Editing a minibinder against a Mesorhizobium AsnC family regulator

A serine on a strand, lying beside an arginine and near the leucines of a helix, offered a small polar foothold on this target, an AsnC family transcriptional regulator from an unclassified Mesorhizobium. The binder was a helical minibinder of 90 residues. All structures and binding effects here are model predictions, and none is an experimental finding.

Target sequence: MLVEDATISYAELGERVCLSPPAAHERVKRLRRSGAIRGTAVIIDPKAVKKPLLTFVHIDTKGWGKTPELMAVSQYPEVEEIHSVAGDTCLLLKVRTEDTRALEGLLARLYETPGVTSTRSYVVLSTYLERPVQPEITAQWPTPRHMATPLY

Starting binder: GGEEEEREAVRLYAAFTRARINLRDMKRFMRELLREAPDDPEARRALERELREGKHPERLFLRVLNAFKEHGMLRFFRRVFRRFLRRLNQ

At the start, the binder's first helix lay against target L53, L103, S121 and V123. Its fourth helix ran along the target helix from T100 to Y111 and also reached the strand carrying S121. Each design was built on the best so far, the incumbent, and compared with it.

Design 1 introduced A9K, and the complex was predicted to be less stable. Binder A9, in the first helix, had only grazed target T100. The lysine variant could not be placed reliably on the target, so any explanation is a guess, but a long, charged side chain may have lacked room there.

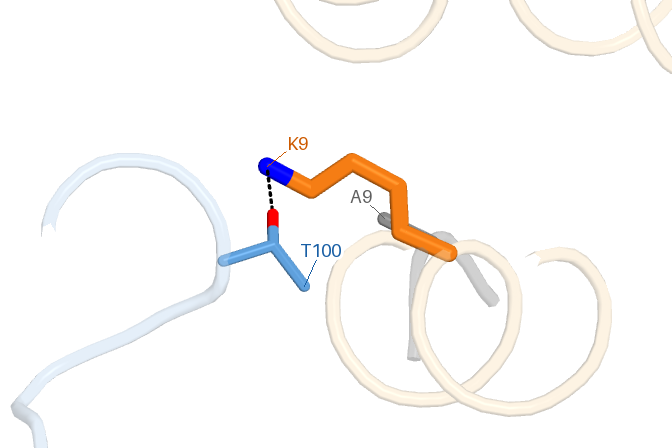
Binder edit A9K near target T100, with the old side chain gray, the new one orange and target residues blue. These views use one predicted model apiece and draw its polar contacts as dashes; some don't hold up in repeat predictions, and the text doesn't count them.

Design 2 combined A9G and K69T, which sharply lowered the predicted affinity. Binder K69, in the fourth helix, had hydrogen bonded to target T100, the residue A9 brushed. No dependable binding mode emerged. Glycine can loosen a helix and threonine has far less reach than lysine, so either edit could have been responsible.

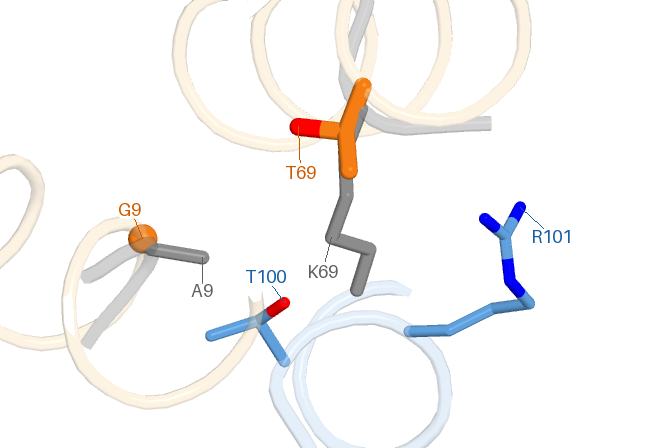
Binder edits K69T and A9G beside target T100 and R101.

Design 3, with E58N and K69R, may well bind less tightly than the incumbent, according to the prediction. Binder E58, in the fourth helix, had rested against target L107, R120 and S121 while hydrogen bonding to T119 and to both the side chain and backbone of S121. Asparagine is shorter and neutral, whereas arginine kept the charge at 69 in a bulkier form. The placement was uncertain, and the two effects could not be separated.

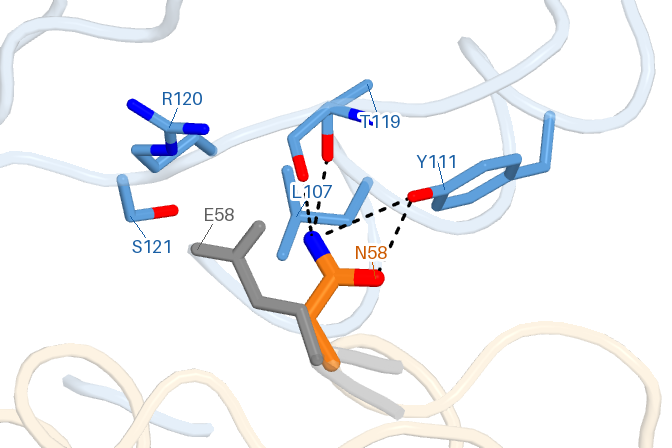
Binder edit E58N among target L107, Y111, T119, R120 and S121.

Design 4 introduced E6Y and left the predicted affinity about unchanged. Binder E6, in the first helix, had hydrogen bonded to target T100 but sat close to the like charge of D99. The tyrosine lay against target P52 and D99 and bonded to the L53 backbone. Elsewhere, binder A14 met target V123, and K69 lost its bond to T100. Gains and losses may have cancelled, and the starting binder remained the incumbent.

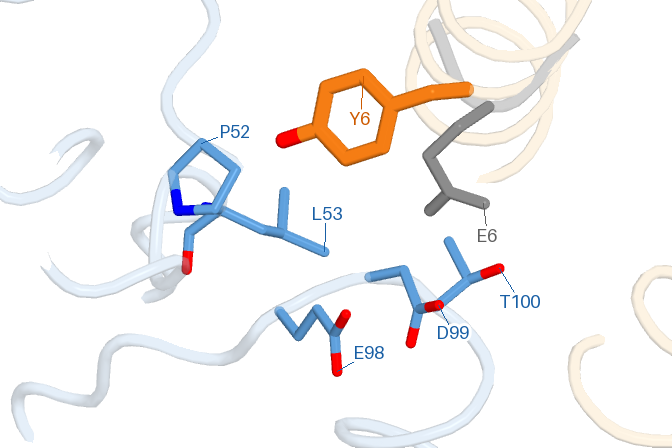
Binder edit E6Y near target P52, L53, D99 and T100.

Design 5 carried K69Y, and predicted binding was greatly diminished. A rigid ring replaced the flexible lysine that had reached target T100, and no reliable arrangement of the complex was found. Design 4 had lost that hydrogen bond without a net penalty, so the bond alone was probably not the whole explanation.

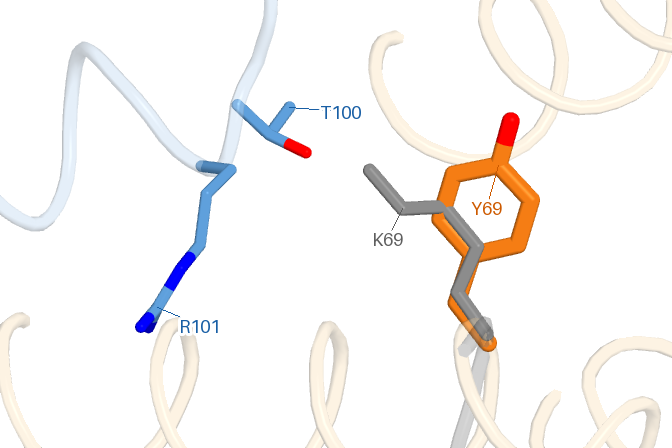
Binder edit K69Y beside target T100 and R101.

Design 6 carried E58I, and the modelled binder held the target much less firmly. Its position on the target was unresolved. An isoleucine side chain cannot reproduce the glutamate's hydrogen bonds to target T119 and S121, which suggested that this spot needed a polar partner despite the neighbouring L107.

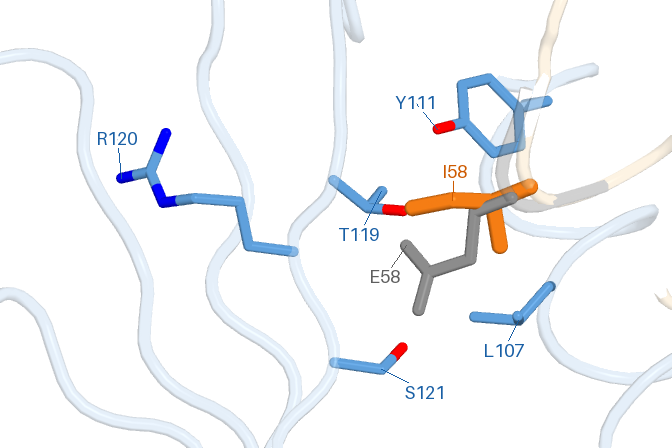
Binder edit E58I facing target L107, T119, R120 and S121.

Design 7 introduced Y13F, and the complex was predicted to be more stable. Binder Y13, in the first helix, had nestled against target L103, S121 and V123, with a hydrogen bond to S121. Phenylalanine kept the packing and gave up the bond, while binder E6 gained contact with target T100 and binder T17 with R120. The hydroxyl may have cost more to bury than it returned, since binder E58 already partnered S121. This design became the incumbent.

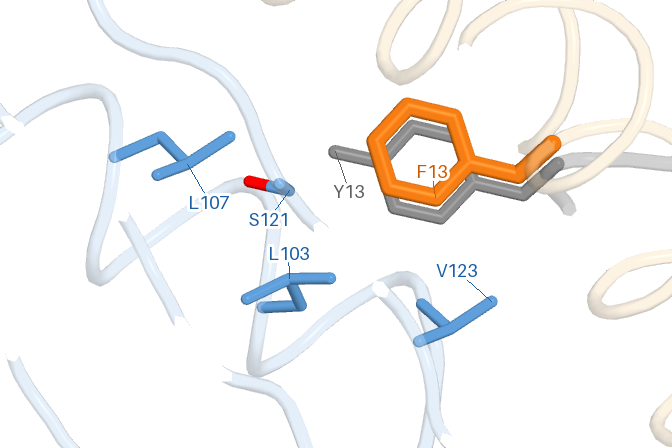
Binder edit Y13F against target L103, L107, S121 and V123.

Design 8 added V10A and F76E, which together raised the predicted affinity. Binder V10, in the first helix, had pressed on target L53 and V123, whereas alanine only skimmed these, T100 and L125. Position 76, in the fifth helix, made no lasting target contact with either side chain. Binder T17 gained packing on target Y122, and E6 lost its hold on T100. The smaller residue may have let the helix settle differently, but the contacts did not show which edit helped. Both joined Y13F in the new incumbent.

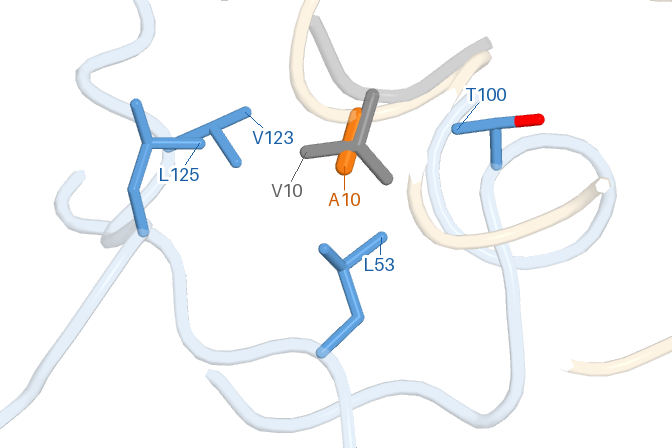
Binder edit V10A near target L53, T100, V123 and L125.

Design 9, the R20Q variant, was expected to bind about as tightly as the incumbent. Binder R20, in a loop, had leaned on target R120 despite their shared positive charge. Glutamine kept the contact without the like charge, so any repulsion had apparently been mild. The edit was not retained.

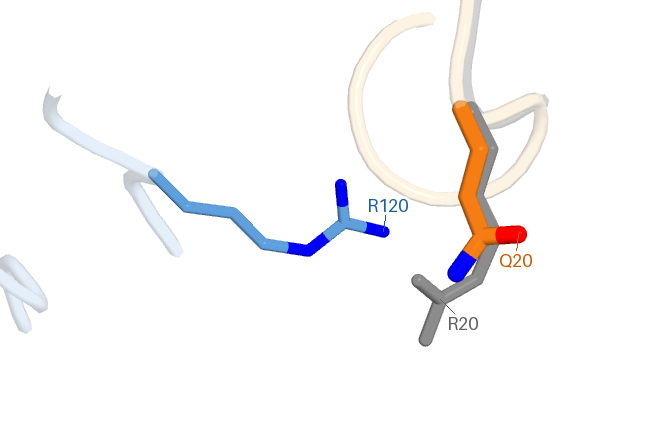
Binder edit R20Q beside target R120.

Design 10 introduced E6D and E58Q, which greatly decreased the predicted affinity. The aspartate stayed near the negative charge of target D99 but no longer packed on it. The glutamine still touched target R120 and S121 and bonded to the S121 backbone, yet lost L107 and the bonds to the T119 and S121 side chains. Binder T17 also lost its packing on R120, and K69 its bond to T100. An amide seemed a poor substitute for the carboxylate, although E6D may have contributed.

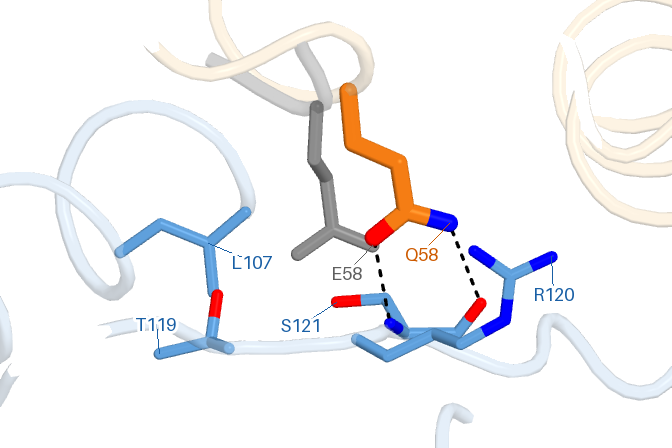
Binder edit E58Q among target L107, T119, R120 and S121.

Design 11 carried T17S and E58R, and computed binding fell steeply. Binder T17, in the first helix, had packed on target R120 and Y122 and hydrogen bonded to R120 and the S121 backbone. Serine removed its methyl group, while arginine at 58 put a positive charge near target R120. Either could have disturbed the strand contacts, but the model gave no trustworthy complex to inspect.

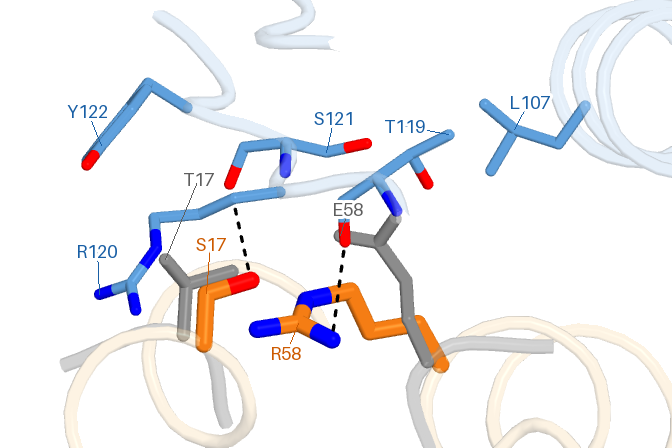
Binder edits E58R and T17S near target L107, T119, R120, S121 and Y122.

Design 12 carried E58W, and the binder was predicted to hold the target far less firmly. It could not be positioned with confidence. Tryptophan is bulky and cannot accept hydrogen bonds as a carboxylate does, so, as with isoleucine, the loss of a partner for target T119 and S121 was a plausible cause.

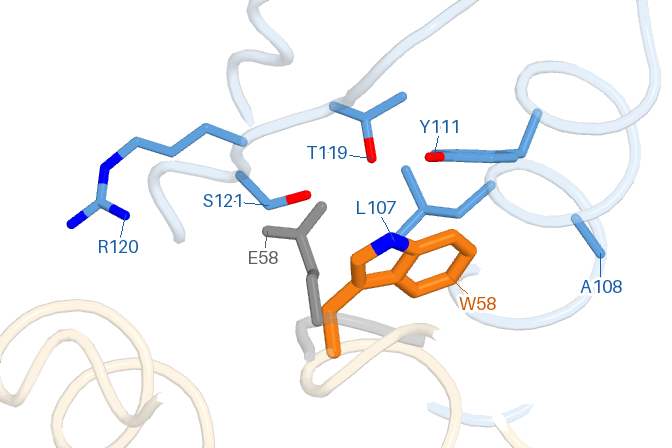
Binder edit E58W beside target L107, A108, Y111, T119, R120 and S121.

Design 13 paired E58D with K69E, and the modelled complex was much less stable. The aspartate touched target L107 and Y111 and bonded to Y111 and T119, but no longer reached R120 or S121. E69 merely brushed target T100 and R101, without the lysine's hydrogen bond. Binder L62 gained target L107, while A14 lost L125 and T17 lost Y122. Length as well as charge seemed to matter at 58, though the charge reversal at 69 clouded that reading.

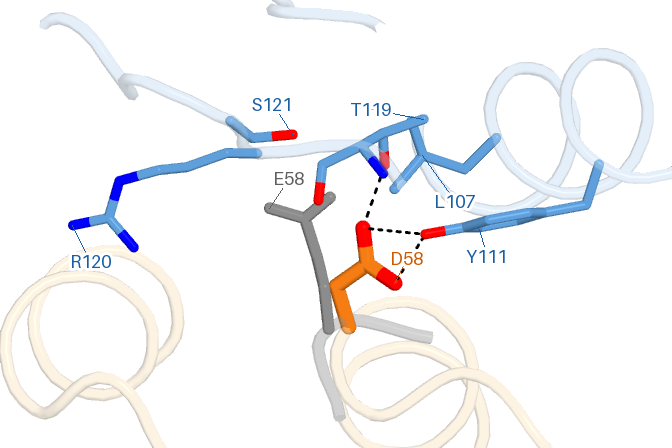
Binder edit E58D among target L107, Y111, T119, R120 and S121.

Design 14 introduced R59L, which raised the predicted affinity. Binder R59, in the fourth helix, had lain across target A108 and Y111 without forming a salt bridge. Leucine kept those contacts and added L107, while binder E58 gained packing on T119 and L62 on L107. A nonpolar side chain that favors helices probably suited this hydrophobic patch better than a charged one. The design became the incumbent.

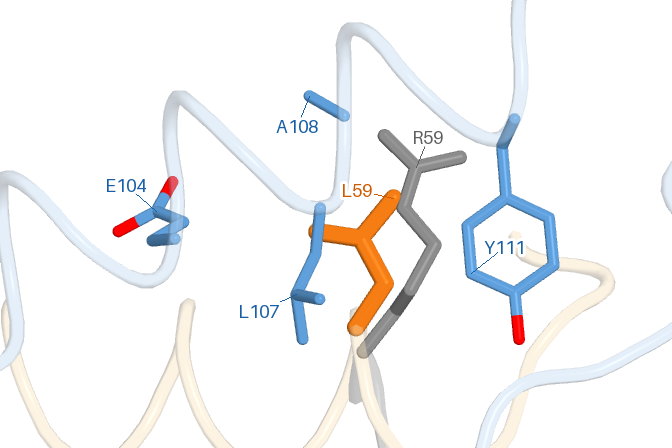
Binder edit R59L near target E104, L107, A108 and Y111.

Design 15 carried E5A and E6N, and predicted binding was roughly preserved. Position 5, in the first helix, had no persistent target contact before or after. N6 packed on target D99 without the like charge. Binder A14, T17 and L62 gained contact with target V123, S121 and T100 respectively, but T17 lost R120 and Y122. The trade appeared even, and neither edit was kept.

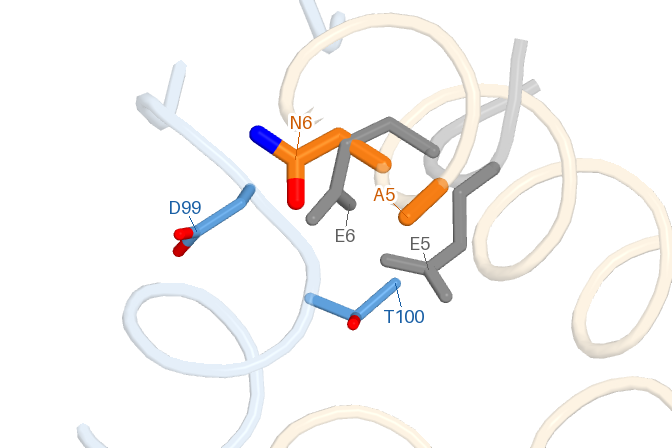
Binder edits E6N and E5A near target D99 and T100.

The best overall was design 14, carrying V10A, Y13F, R59L and F76E. It was predicted to bind far better than the starting binder, with a confidently modelled interface.

Final binder: GGEEEEREAARLFAAFTRARINLRDMKRFMRELLREAPDDPEARRALERELREGKHPELLFLRVLNAFKEHGMLREFRRVFRRFLRRLNQ

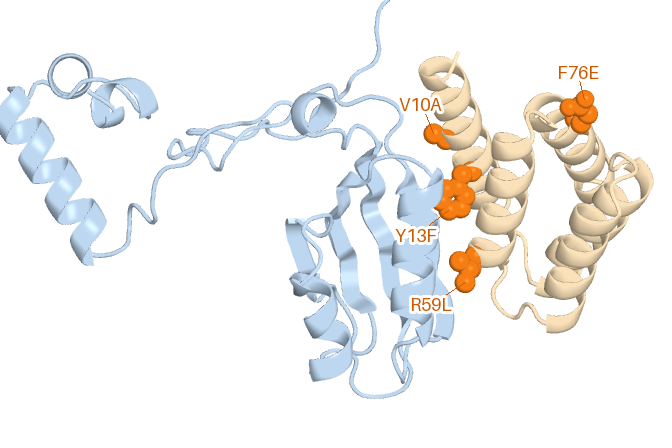
The whole final complex, with the target pale blue, the binder pale orange and the side chains that differ from the start as orange spheres.

For this target, the predictions favored a glutamate at binder position 58, able to hydrogen bond to target T119 and S121, with nonpolar packing around it. That meant phenylalanine at 13 against target L103 and V123, and leucine at 59 against L107, A108 and Y111, supported by binder L62. Along the target strand, binder T17 held R120 through Y122. Along the target helix, K69 bonded to T100, and the untested R63, N66 and E70 made polar contacts with T100, R101 and E104. Alanine at 10 and glutamate at 76 were favored only as a pair.

The predictions argued against replacing binder E58 or K69. Every design that did so fared worse, though only E58I, E58W and K69Y were tested alone. They also favored keeping alanine at 9, where lysine was unfavorable. Removing the like charges at binder positions 6 and 20 was tolerated but brought no clear predicted gain.